The starting design was an antibody Fv set against a bacterial iron-dependent repressor of the DtxR family, or possibly just one domain of it. Every structure and change in binding described here was predicted by computation, not measured.

Target: MRLIDLPNKEWHSIERLEGPEEDCRRLLDLGLTPGEEIAIVQIAPLGDPLVVSIRGTRLALRRREASWICVQ

Starting Fv: VH: QVQLKQSGPGLVQPSQSLSITCTVSGFSLTDNNVHWVRQSPGKGLEWLGVIAYNGETYYNTPFTSRLSINKDNSKSQVFFKMNSLQSNDTAIYYCARQANPFVITFDYWGQGTLVTVSA VL: DILLTQSPVILSVSPGERVSFSCRASQSVDPLLHWYQQRTNGSPRLLIKYASTLESGIPSRFSGSGSGTDFTLSINSVESEDIADYYCQQDLGTPYTFGAGTKLELK

Modelled complex:
Amino acid sequence: MRLIDLPNKEWHSIERLEGPEEDCRRLLDLGLTPGEEIAIVQIAPLGDPLVVSIRGTRLALRRREASWICVQ
Amino acid sequence: QVQLKQSGPGLVQPSQSLSITCTVSGFSLTDNNVHWVRQSPGKGLEWLGVIAYNGETYYNTPFTSRLSINKDNSKSQVFFKMNSLQSNDTAIYYCARQANPFVITFDYWGQGTLVTVSA
Amino acid sequence: DILLTQSPVILSVSPGERVSFSCRASQSVDPLLHWYQQRTNGSPRLLIKYASTLESGIPSRFSGSGSGTDFTLSINSVESEDIADYYCQQDLGTPYTFGAGTKLELK
């Protein structure tokens, strides 16, 4: 299940990242790791960028980046 | 059940305006974006613009000077108006629901409105 | 604008055959590439999202694959109800664009 397919403002546990290895490594470095809880907390009208909450911090993501995040 | 129902077919004289009403049911316009796409023999499927849940509009660049999209959330209606039509604007015009807030896919479409521009 | 080039223009097949539709993007769009079916006199119907995710209610004989600029829609065993036009669409950025389509017809 991709994070971007789910209702915003709900918390989900990251299961894995799908995507190119280098892009996934960068997302992991930002703290988007399996087992962490994530929620989308703010969106632009066309969904790009979006703001996620993880580990008590907020990160701005592009839709393409967020599309790589799979949740439980 | 999600539905988008469009006003009927239109014959438009050159340089006149086109108006189409898209009446939606099964979802709220305060929570969903509605897009307009046309289909013509010459250009195929062509994205025209969107009215977002918050009322902001975004138009494909060639149409910015003559396209206006508005809505009435309480009546569940989206209004499409395009001015200065020419023969190459002959197409089937669709309204379509954006499936989720983050990915621009169209999971439900109106039945289409055939618009013919003749002399 | 991101150009999506679909090939071939027409696919002619017999029922039960496997068929593949190609979509090539003018720049990398993965995974933001989606597929639609449009039957004669019908509105487009979403089949595949994110290059490979089957939309709910779509038969499992449909599948999608690809990354970067090259994407494929496949029907494992064509049925008569699959006779339609097929379009790819990208949403990486505005304007959102569609391919010109591939027509699937019976021999």

Numbering is sequential along each chain; H: and L: mark the heavy and light chains, and unprefixed residues belong to the target. CDR-H2 lay against the target's Pro45–Leu46 loop, with H:Asn33 hydrogen-bonded to the Pro45 backbone. CDR-H3 set H:Phe102 among Ile4, Ile40 and Ile43. The light chain faced charged helical residues, pairing L:Lys49 with Asp5, L:Asp91 with Arg63 and L:Asp30 with Arg64. Each mutant was built on, and compared with, the best design so far, the incumbent.

The mutant carrying H:Y53L and L:K49F was predicted to bind less well than the starting design. H:Tyr53 had rested on Pro45, and the framework residue L:Lys49 had supplied a charge that phenylalanine cannot offer Asp5. No reliable pose emerged, so neither replacement could be examined.

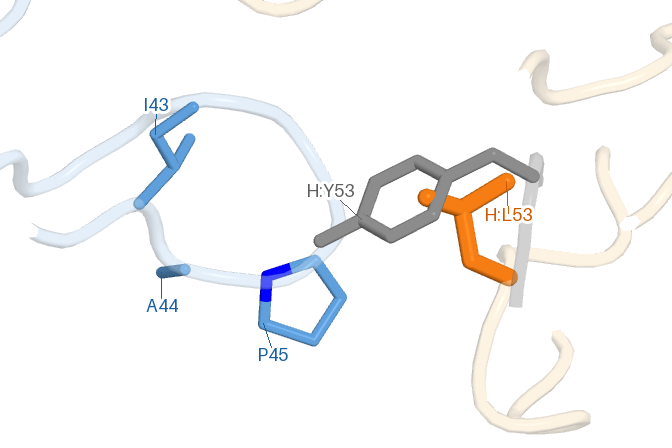
H:Y53L beside Ile43, Ala44 and Pro45, with the old side chain gray, the new one orange and target residues blue. Here and below, any dashes link polar atoms that lie close in one sampled model; the text goes by what most predictions agree on, which may be fewer bonds.

H:Y58F was a predicted improvement and became the incumbent. This CDR-H2 tyrosine had touched Leu46, whereas phenylalanine covered Pro45 too, and H:Tyr53 gained a hydrogen bond to the Ile43 backbone. Shedding the hydroxyl probably suited the ring to these nonpolar side chains.

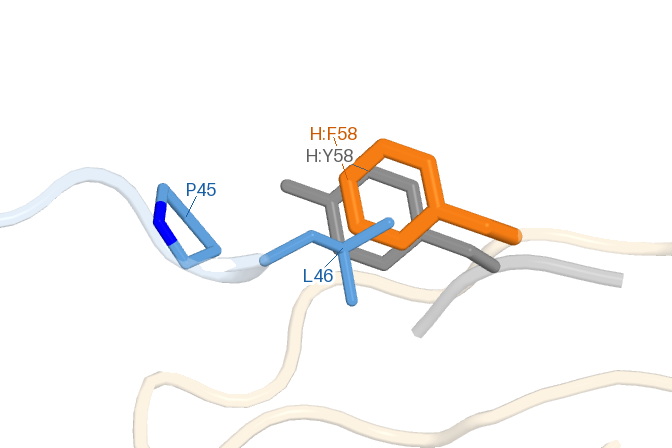
H:Y58F with Pro45 and Leu46.

H:D31S, H:F102L and L:L32F together improved predicted binding and were carried forward. H:Leu102 gave up Ile40 and picked up Gly47, keeping Ile4, Pro7, Ile43, Leu50 and the backbone hydrogen bond to Arg63. In CDR-L1, L:Phe32 lay against both Arg63 and Arg64, where leucine had reached only Arg64. Position H:31 made no lasting contact either way. The credit could not be divided among the three.

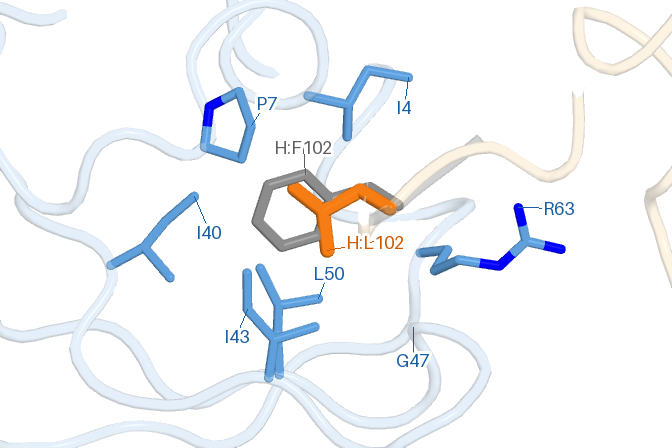
H:F102L among Ile4, Pro7, Ile40, Ile43, Gly47, Leu50 and Arg63.

With H:N33L and H:V50F, the Fv underperformed the incumbent in predicted binding. H:Phe50 leaned on Leu46, which valine had only grazed, but H:Leu33 could not replace the asparagine's hydrogen bond to the Pro45 backbone. H:Tyr53 also lost hold of Ile43 and Pro45. The added packing apparently did not cover these losses.

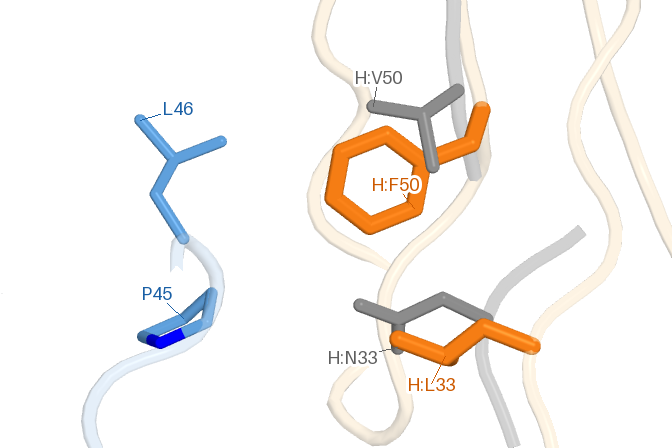
H:V50F and H:N33L near Pro45 and Leu46.

H:L102W was likely a large setback. Tryptophan retained most of the leucine's partners and hydrogen-bonded to the Ile4 backbone, but H:Asn100 lost its own bond there, H:Val103 left Ile4, and H:Pro101 left Pro7. The indole was probably too bulky to fit without displacing its CDR-H3 neighbors.

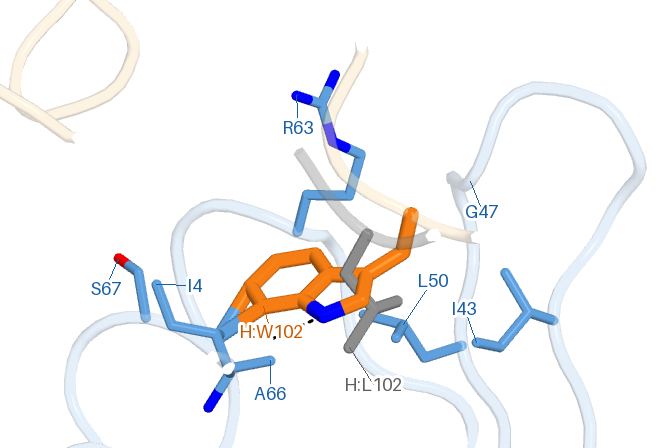
H:L102W with Ile4, Ile43, Gly47, Leu50 and Arg63.

H:Q98N with L:L92D strengthened modelled binding, and both were kept. In CDR-L3, the leucine's backbone hydrogen bond to Arg63 gave way to an aspartate salt bridge with Arg64, while L:Ser28 let go of that arginine. An acid is a natural partner for this basic patch, although H:Asn98, which made no persistent contact, may have helped indirectly.

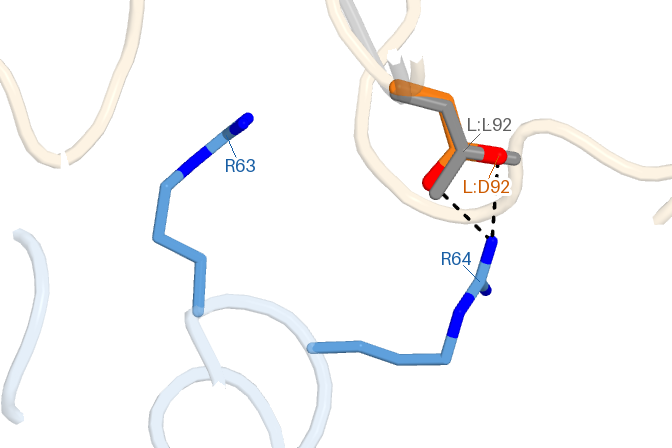
L:L92D beside Arg63 and Arg64.

The mutant bearing L:V29E and L:T94W fell short of the incumbent in the prediction. Like the residues they replaced, the glutamate only brushed Arg64 and the tryptophan only brushed Leu46. Extra charge and bulk thus bought no new interaction, and L:Tyr50 lost its hydrogen bond to Asp5.

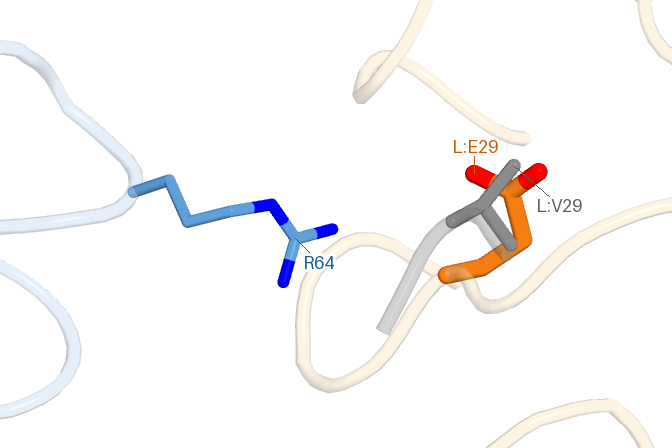
L:V29E near Arg64.

L:S28Y with L:D91W was likely a wash, and the incumbent stayed. L:Tyr28 settled against Arg64, which serine had scarcely reached. L:Trp91 lay against Arg63, replacing a salt bridge and a backbone hydrogen bond. Aromatic rings pack well on arginine, which may have offset the lost polar contacts.

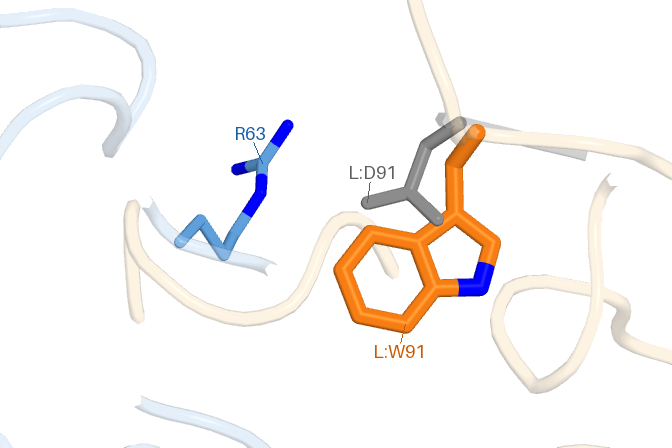
L:D91W beside Arg63.

H:V103I, L:P31S, L:F32N and L:D91G jointly improved predicted binding, giving a new incumbent. The longer H:Ile103 reached Asp5 as well as Ile4, while L:Ser31 gave up the proline's contact with Ser67. L:Asn32 traded aromatic packing for a hydrogen bond to Arg63, and L:Gly91 kept the backbone bond to that arginine without the salt bridge. The L:Asp92 backbone also bonded to Arg63, and L:Asp30 formed a salt bridge with Arg64. Smaller side chains may have let Arg63 settle among these polar groups, but no mutation was tested alone.

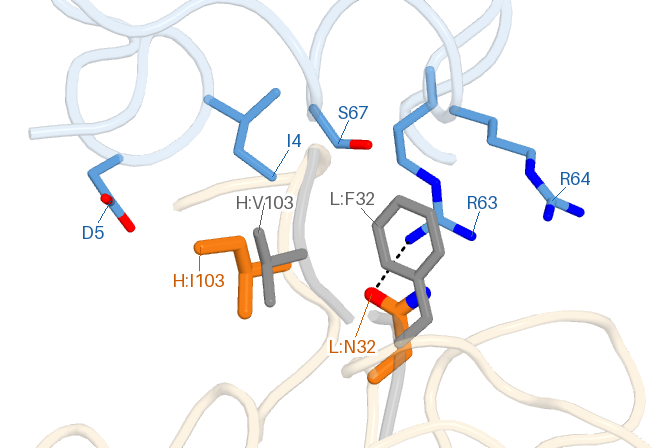
L:F32N and H:V103I with Ile4, Asp5, Arg63, Arg64 and Ser67.

Carrying H:I104P, the Fv was predicted to bind less well than the incumbent. Isoleucine had grazed Leu46 and proline grazed Arg63, so the contacts explained little. Proline restricts the backbone and removes an amide hydrogen, which may have disturbed CDR-H3.

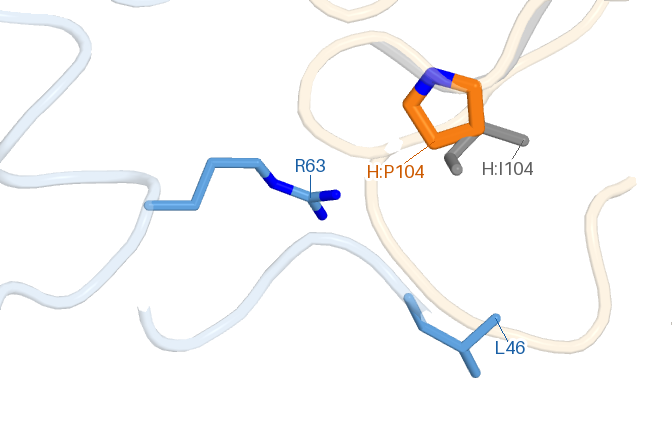
H:I104P with Leu46 and Arg63.

H:F58L was a large predicted setback. Leucine held Leu46 but lost Pro45. New contacts from H:Val50 to Leu46 and H:Asn54 to Pro45, and a restored salt bridge from L:Asp92 to Arg64, did not compensate. A flat ring seemed better suited to spanning the two loop residues.

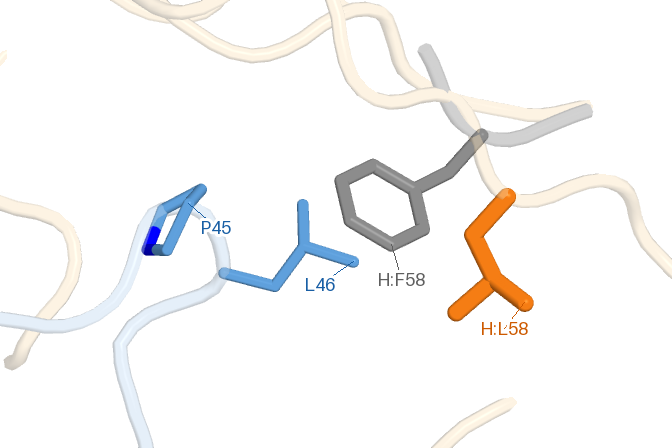
H:F58L with Pro45 and Leu46.

H:F58Y and H:N98Q, both reversions, sharply impaired predicted binding. Tyrosine still covered Pro45 and Leu46, and position H:98 still had no steady partner, but H:Leu102 slipped off Arg63 and H:Ile103 off Asp5. The result agreed with the earlier preference for phenylalanine, though the glutamine might also have unsettled CDR-H3.

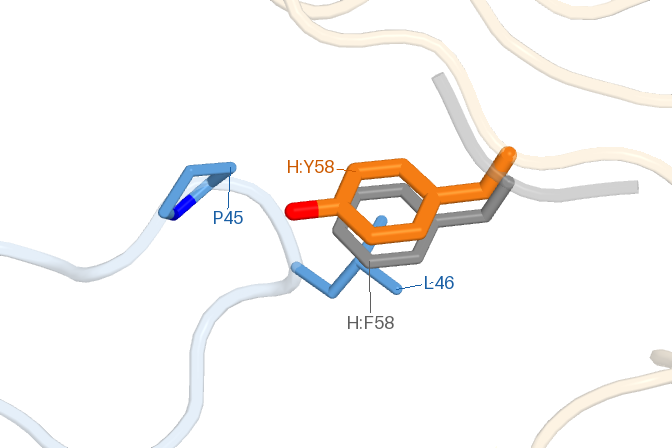
H:F58Y with Pro45 and Leu46.

The H:F58V mutant underperformed the incumbent in modelled binding. Like leucine, valine kept Leu46 and missed Pro45, again suggesting a need for the ring's reach. H:Pro101 gained a main-chain hydrogen bond with Gly47, though the contacts did not clearly explain why valine cost less than leucine.

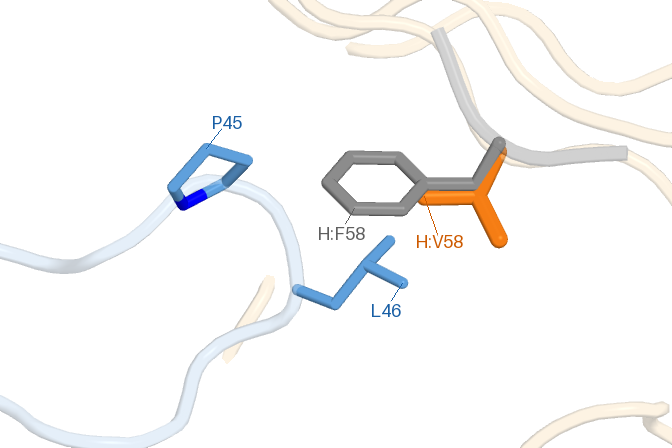
H:F58V with Pro45 and Leu46.

H:P101F was likely a major setback. Phenylalanine kept the proline's contact with Ile43 and added a main-chain hydrogen bond with Gly47. However, H:Asn100 came away from Pro7, H:Ile103 from Asp5 and L:Tyr50 from Ile4. The compact, rigid proline had probably helped hold CDR-H3 in shape.

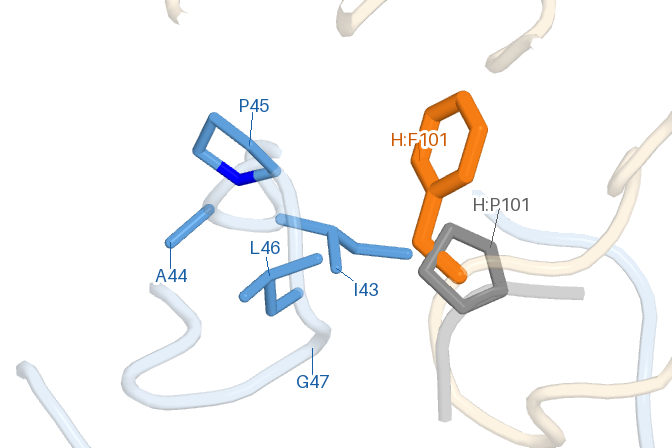
H:P101F alongside Ile43, Ala44, Pro45, Leu46 and Gly47.

H:Y53M with H:I103W greatly weakened predicted binding. Methionine preserved neither the tyrosine's hydrogen bond to the Ile43 backbone nor its packing on Pro45. H:Trp103 kept Ile4 but lost Asp5, and H:Asn100 detached from Ile4 and Pro7, perhaps through crowding. Either mutation could have done the damage.

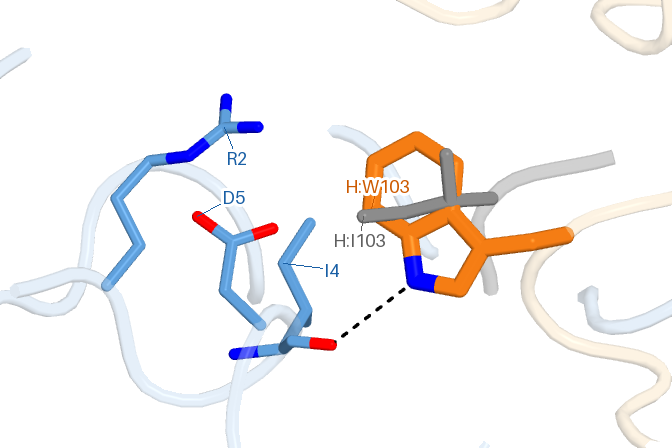
H:I103W near Arg2, Ile4 and Asp5.

The mutant combining H:A52Y, H:E56R, H:L102N and L:N32H was predicted to bind far less well than the incumbent. Previously H:Ala52 had rested on Pro45, H:Glu56 had skimmed it, H:Leu102 had occupied the hydrophobic patch and L:Asn32 had bonded to Arg63. A polar asparagine among Ile4, Ile43 and Leu50 was a plausible liability, but with four mutations and no trustworthy pose, the cause remained open.

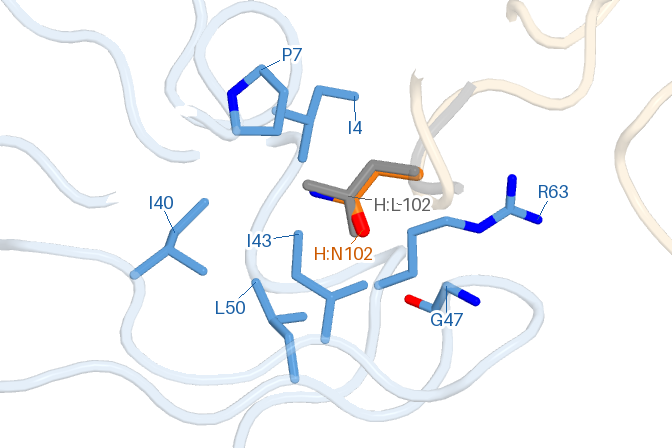
H:L102N, laid onto the earlier design's pose, among Ile4, Ile43, Leu50 and Arg63.

The best design overall was therefore the incumbent established by H:V103I, L:P31S, L:F32N and L:D91G, which also carried H:D31S, H:Y58F, H:Q98N, H:F102L and L:L92D. Its predicted binding was far better than that of the starting design, and its interface was modelled with confidence.

Final Fv: VH: QVQLKQSGPGLVQPSQSLSITCTVSGFSLTSNNVHWVRQSPGKGLEWLGVIAYNGETFYNTPFTSRLSINKDNSKSQVFFKMNSLQSNDTAIYYCARNANPLIITFDYWGQGTLVTVSA VL: DILLTQSPVILSVSPGERVSFSCRASQSVDSNLHWYQQRTNGSPRLLIKYASTLESGIPSRFSGSGSGTDFTLSINSVESEDIADYYCQQGDGTPYTFGAGTKLELK

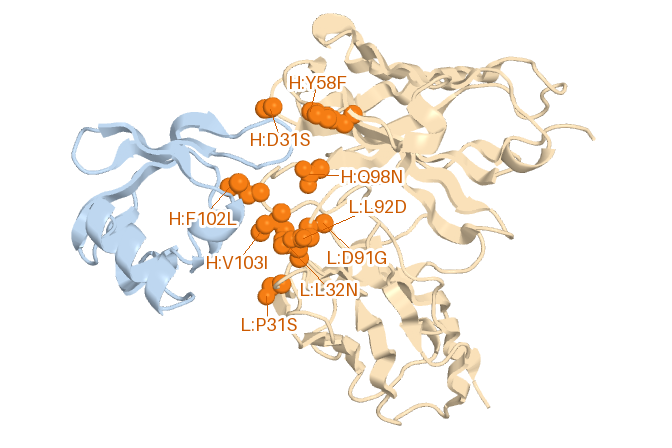
The whole final complex, with the target pale blue, the binder pale orange and side chains that differ from the start as orange spheres.

The predictions favored three features in a binder for this target. At the Pro45–Leu46 loop, they preferred phenylalanine at H:58, supported by H:Asn33 and H:Tyr53 hydrogen-bonding to the target's backbone. At the patch formed by Ile4, Ile43 and Leu50, they favored moderately sized hydrophobic residues, H:Pro101, H:Leu102 and H:Ile103, with H:Asn100 bonded to the Ile4 backbone. At Arg63 and Arg64, they favored compact polar partners: L:Asp30 for a salt bridge, L:Asn32 for a hydrogen bond, and the backbones of L:Gly91 and L:Asp92 for more, with no apparent need for an acid at L:91.

The clearest things to avoid, each tested alone, were leucine, valine or tyrosine at H:58, phenylalanine at H:101, tryptophan at H:102 and proline at H:104. Mutants that replaced H:Asn33 or H:Tyr53 with nonpolar residues also fared worse, although that evidence, like the support for the light-chain choices, came only from combined mutations.